Scientist: One phenylalanine stands out at this site, on a target loop with binder side chains clustered around it. The target is 5-oxoprolinase subunit PxpB from Actinomycetota, possibly just one domain.

Target sequence: MGPLAALIETAAPAALRAEIVRRALPGVEDVVPGARTVLVRWRPGPAPELAWLTSWRPDEASAATGREVTIDVHYDGPDLDDVAASTGLDRDRVVALHVGAVYTVAFTGFAPGFGYLTGLPDVLHVPRRDSPRTRVPAGAVGLAGEFTGIYPRPSPGGWQLIGHTDQPLWDPSAHPPALLAPGDRVRFVPC

Starting minibinder: MKIYYEDEDDLIAYSIYQNMQLLGIGDPFKSFEEFLKKIDENKEKFDKLKKKFKKVYKKIEDVWYSSDFDEEKYFKLFKKLFKLNKKIKKLLK

Colleague: Every structure and binding effect here is computed rather than measured. Each trial mutates the binder and is compared with the running best.

Scientist: Tighter or looser binding after G24A, F69P, E71F and L81Q?

Colleague: Far looser, by prediction. E71F removes the charge paired with target R135, and F69P removes a ring resting on R153. Either could hurt, but the variant has no reliable pose to confirm that.

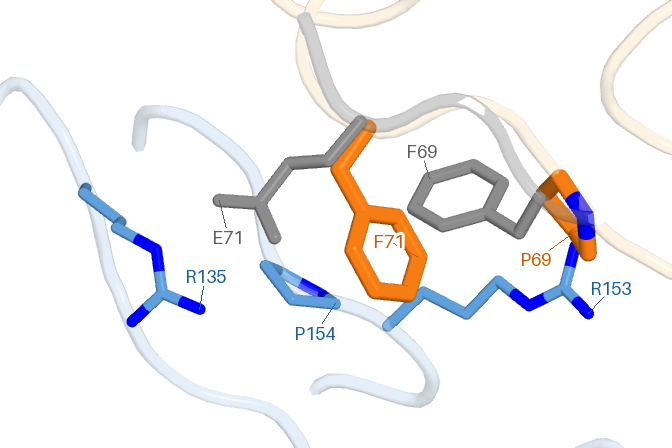
E71F and F69P laid onto the earlier pose, with old side chains gray, new ones orange, and target R135, R153 and P154 blue. Dashes in these pictures mark polar contacts in a single prediction; the discussion ignores those that don't recur across predictions.

Scientist: Do K2E, L22V, L23I and E71I make a gain-of-binding variant?

Colleague: No, it loses predicted binding. Binder position 22 lets go of target G109, 23 leaves F110, and 71 loses its salt bridge to R135, though binder E72 forms one instead. Side chains that branch near the backbone may fit less well here.

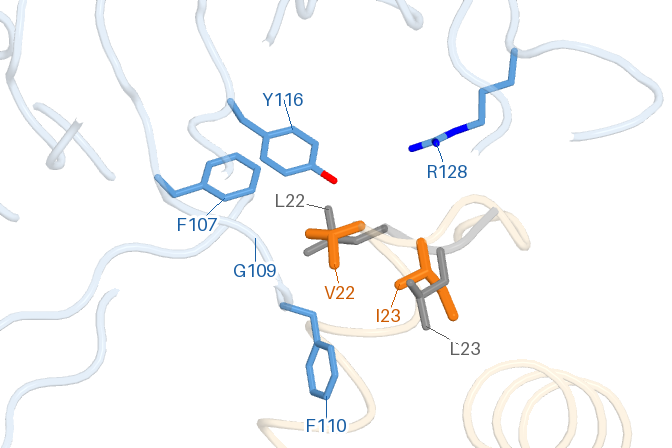
L22V and L23I near target F107, G109, F110 and Y116.

Scientist: Assess whether Q21K, E71K, Y74F and F75Y damage binding.

Colleague: They do; predicted binding suffers badly. E71K puts a positive charge where glutamate pairs with target R135, so repulsion is plausible. Without a dependable pose, the cause stays open.

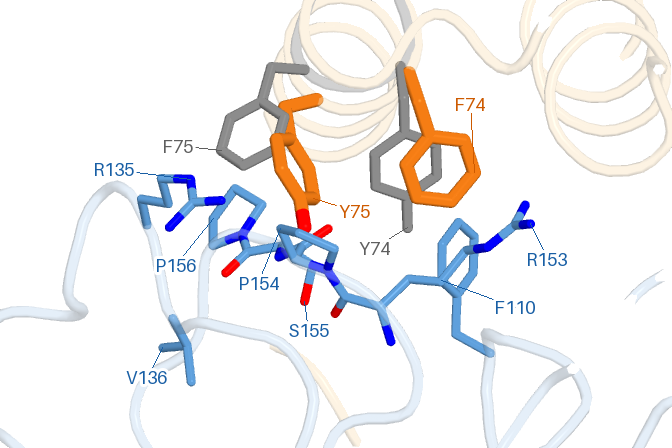
F75Y and Y74F laid onto the earlier pose, near target R135, P154 and S155.

Scientist: Should Y14D, N19V, Y57L and V63Y be avoided?

Colleague: As a set, yes; predicted binding drops sharply. Binder Y14 lies against target L7 and hydrogen-bonds to T37, and a short, charged aspartate probably cannot do both. The new contacts are too uncertain to tell.

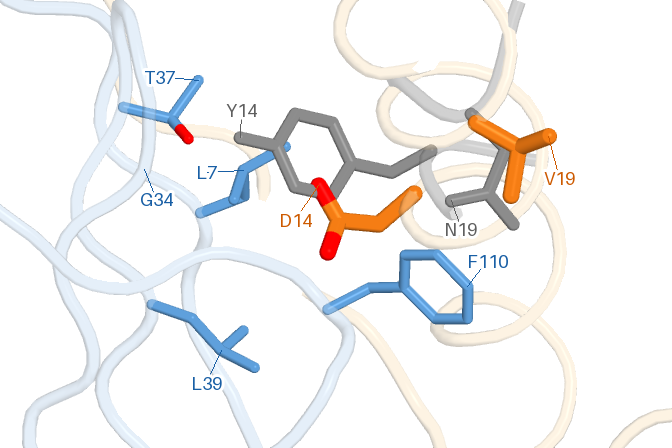
Y14D and N19V near target L7, T37 and F110.

Scientist: Tighter or looser after Y65Q and F69Q?

Colleague: Looser, in the prediction. Binder Q65 gives up tyrosine's packing on target P112 and W170. Binder Q69 gains a hydrogen bond to target R153, but binder W64 loses its bonds to P112 and R153, apparently a poor exchange.

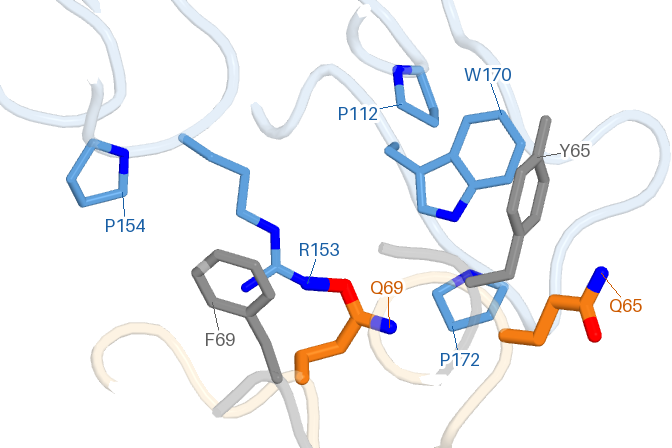
F69Q and Y65Q near target P112, R153 and W170.

Scientist: Should S67Y with F78W count as a gain of binding?

Colleague: No, the pair is predicted to lose binding. Binder Y67 finds no lasting partner, while W78 still meets target F110 and P156. The larger ring may displace its neighbours, since binder Y74 leaves target S155 and binder W64 loses its hydrogen bond to P112.

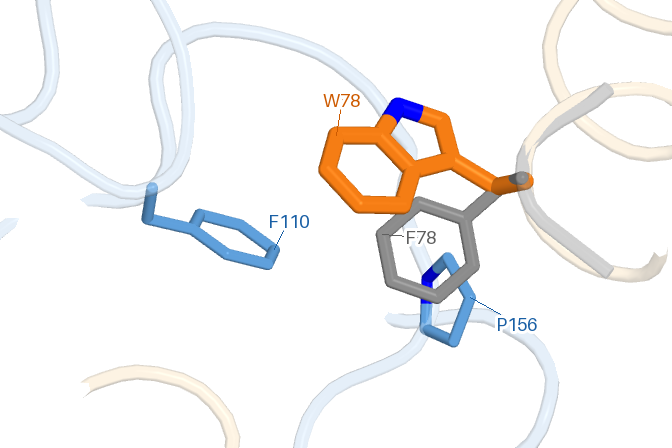
F78W beside target F110 and P156.

Scientist: Do Y5I and S66W damage binding?

Colleague: They don't; predicted binding is stable. Binder I5 keeps the backbone hydrogen bonds to target L4 and A5, which need no particular side chain, and binder W66 only grazes the target. The start remains the running best.

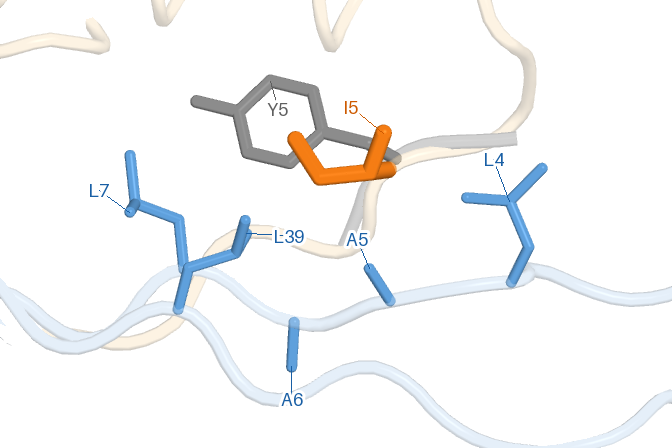
Y5I near target L4, A5 and L7.

Scientist: Should L22A with E71Y be avoided?

Colleague: Yes, modelled binding drops. Alanine touches target F110 but loses leucine's contacts with F107, G109 and Y116, probably underfilling that site. Binder Y71 trades the salt bridge to target R135 for packing and a hydrogen bond to the T134 backbone.

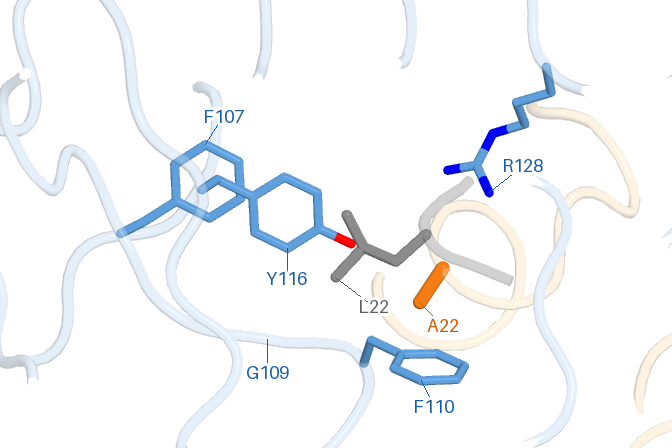
L22A near target F107, G109, F110 and Y116.

Scientist: Tighter or looser after E6L and I25L?

Colleague: Tighter, by prediction, and both enter the running best. The binder strand shifts register: L6 takes over from Y5 in pairing with target L4 and A5, and its side chain covers A5 and L7. That nonpolar surface likely suits leucine better than glutamate. Binder L25 makes no steady contact, though an indirect contribution is possible.

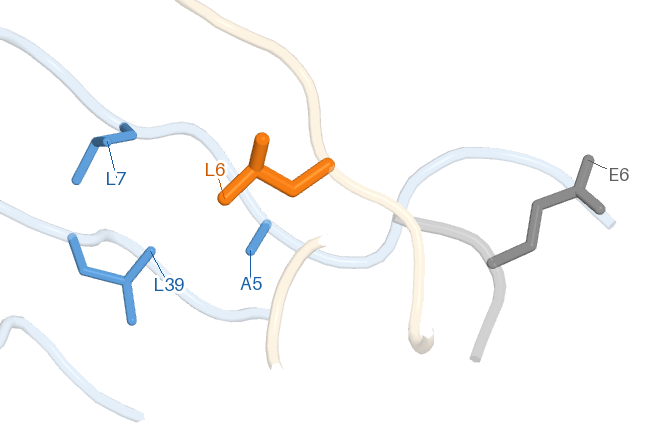
E6L near target A5, L7 and L39, with the old binder laid onto the new pose.

Scientist: Are W64M, Y65I and F75Y a gain-of-binding combination?

Colleague: No, they lose predicted binding. Methionine keeps target P112 and W170 but lacks tryptophan's reach to A111, P152 and R153, and binder I65 disengages. These losses seem to outweigh binder Y75's new hydrogen bond to the target T134 backbone.

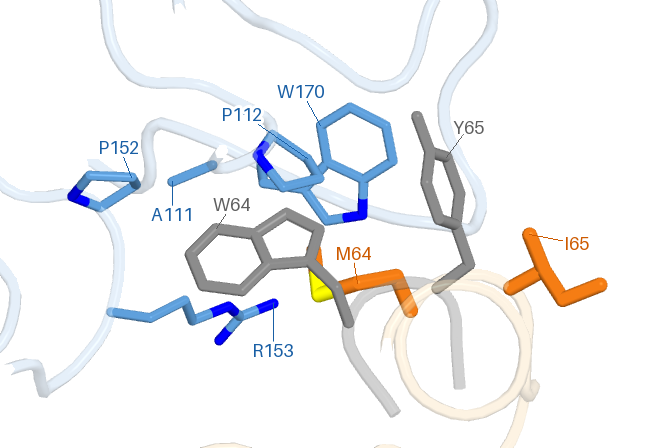
W64M and Y65I near target P112, R153 and W170.

Scientist: Assess whether I3M and D7L damage binding.

Colleague: They don't; computed binding holds steady. Binder M3 extends beyond target L53 to A6, I8 and L50, and the new leucine meets target P3. The added contacts bring no clear benefit, and neither mutation is kept.

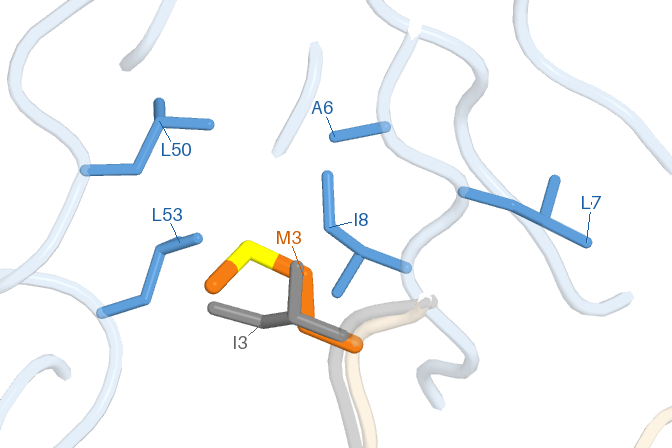
I3M near target A6, I8, L50 and L53.

Scientist: Should Y5R, Y57W and E71Q be avoided?

Colleague: Together, yes; predicted binding falls. Since the register shift, binder Y5 rests on target P3, A6 and W42, whereas arginine retains only P3, suggesting a ring fits better. The salt bridge to target R135 also moves from binder position 71 to E72, and binder W64 loses hydrogen bonds.

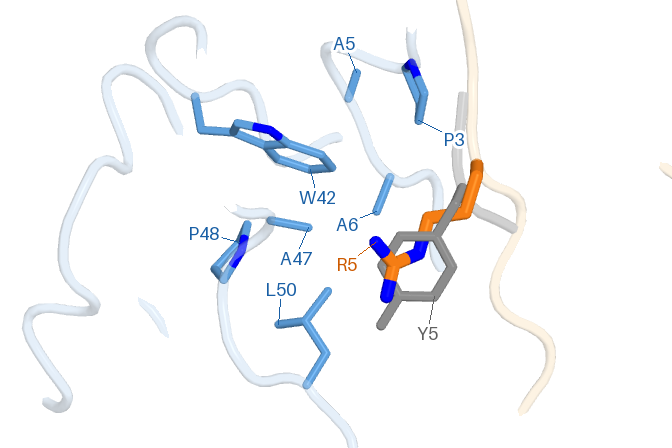
Y5R near target P3, A6 and W42.

Scientist: Tighter or looser after L22H, F75Y and F78E?

Colleague: Predicted tighter, so all three join the running best. Where leucine only packs, binder H22 hydrogen-bonds to target Y116 and, through its backbone, R128, while nestling against F110, F114 and W159. A polar ring plausibly suits this aromatic pocket. Binder Y75 bonds to the target T134 backbone, and E78 leaves target F110 and P156 for S155. No mutation can take sole credit, and F75Y also appears in losing sets.

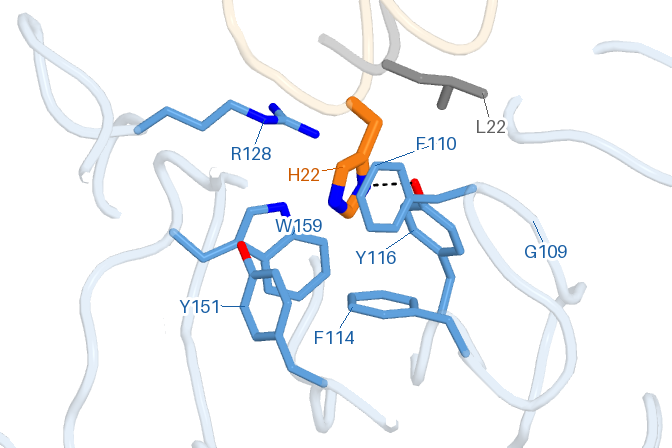
L22H among target F110, F114, Y116, R128 and W159.

Scientist: Do D27E, W64F and E71D give a gain of binding?

Colleague: No, a predicted loss. Like methionine, phenylalanine at 64 reaches only target P112 and W170, so it may be too small. Binder D71 pairs with target R153 instead of R135, and position 27 still has no stable contact.

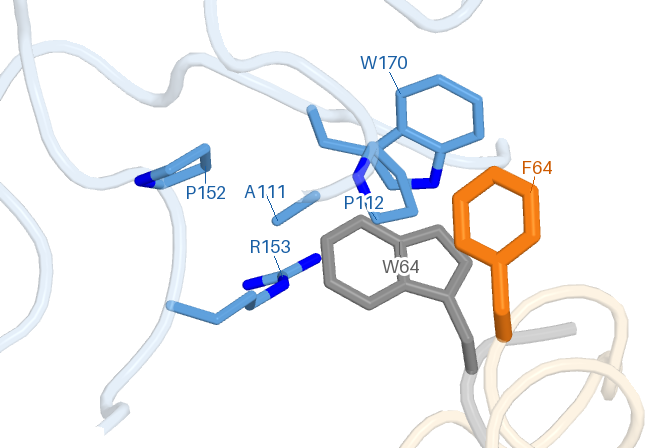
W64F near target A111, P112, P152, R153 and W170.

Scientist: Do L6M, Y57N, F69Y and E71D damage binding?

Colleague: They don't; predicted binding improves, making this the running best. Binder M6 keeps the strand pairing and regains contact with target L7, while binder Y69 adds a hydrogen bond to its packing on R153. Those gains may offset the salt bridge to R135 that D71 lacks. Position 57 has no steady contact before or after.

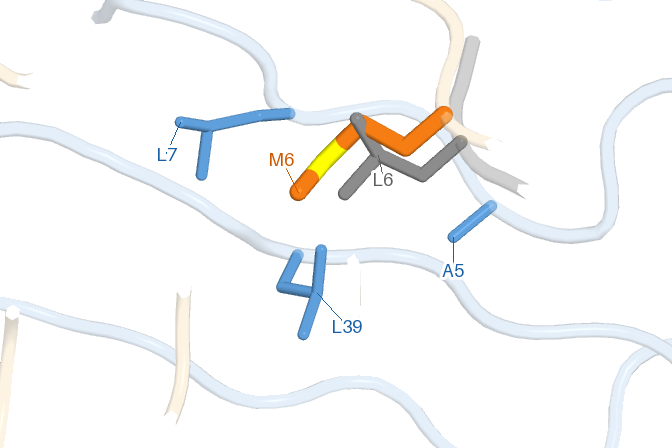
L6M near target A5, L7 and L39.

Scientist: Should M6Q with D7S be avoided?

Colleague: Yes, expected binding drops. Binder Q6 keeps methionine's contacts and position 7 has little to lose, so their contacts don't explain it. A polar amide against target A5 and L7 may be costly, and packing also shifts elsewhere.

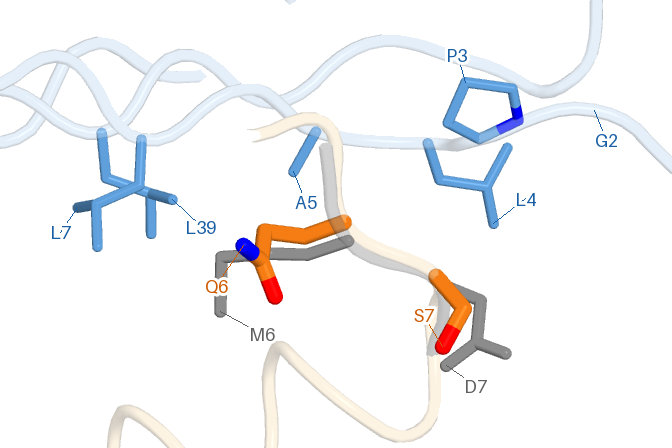
M6Q and D7S near target L4, A5 and L7.

Scientist: Tighter or looser after K2L, L11I, Y65W and Y69H?

Colleague: Looser, as modelled. Binder L2 still holds target E9, but I11 loses target L39 and R41, W65 slides from target P112 to P177, and H69 loses the hydrogen bond to target R153. Any of these could contribute.

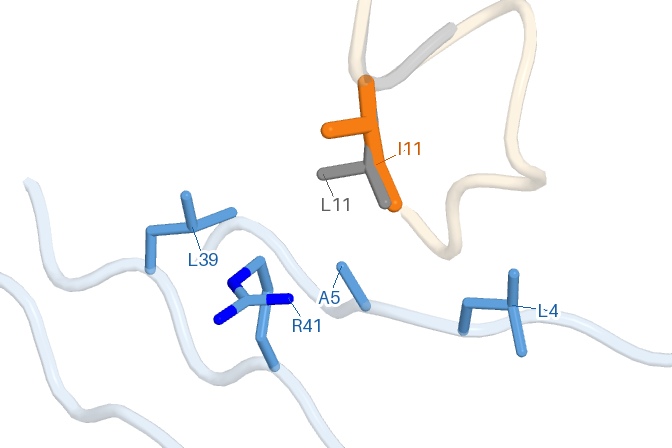
L11I near target L4, A5, L39 and R41.

Scientist: Which design is best overall?

Colleague: The one carrying E6M, L22H, I25L, Y57N, F69Y, E71D, F75Y and F78E. It is predicted to bind far better than the start, with a confidently modelled interface.

Final sequence: MKIYYMDEDDLIAYSIYQNMQHLGLGDPFKSFEEFLKKIDENKEKFDKLKKKFKKVNKKIEDVWYSSDYDDEKYYKLEKKLFKLNKKIKKLLK

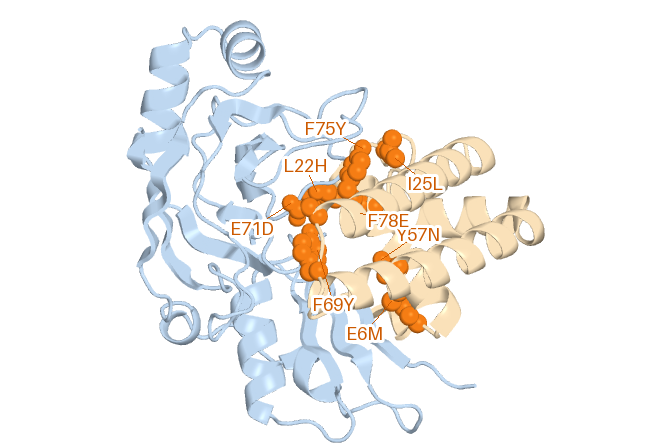
The final complex, with the target pale blue, the binder pale orange and side chains that differ from the start as orange spheres.

Scientist: What does this target want from a binder?

Colleague: The mutations come in groups, so each preference is an inference. The predictions favor a binder strand paired with the target's L4 to E9 stretch, with tyrosine at 5 against W42 and methionine or leucine at 6 over A5 and L7. Binder L11 and Y14 cover the adjoining surface around target L39.

They also favor histidine at 22, packing among target F110, F114 and W159 while bonding to Y116, and tryptophan at 64, spanning target P112, P152, R153 and W170. Tyrosines suit 65 for packing, and 69 and 75 for hydrogen bonds to target R153 and T134.

They disfavor smaller side chains at 64, alanine or valine at 22, glutamate or glutamine at 6, and replacing tyrosine at 65. The salt bridge from 71 appears dispensable, with binder E72 pairing with target R135 in the final design.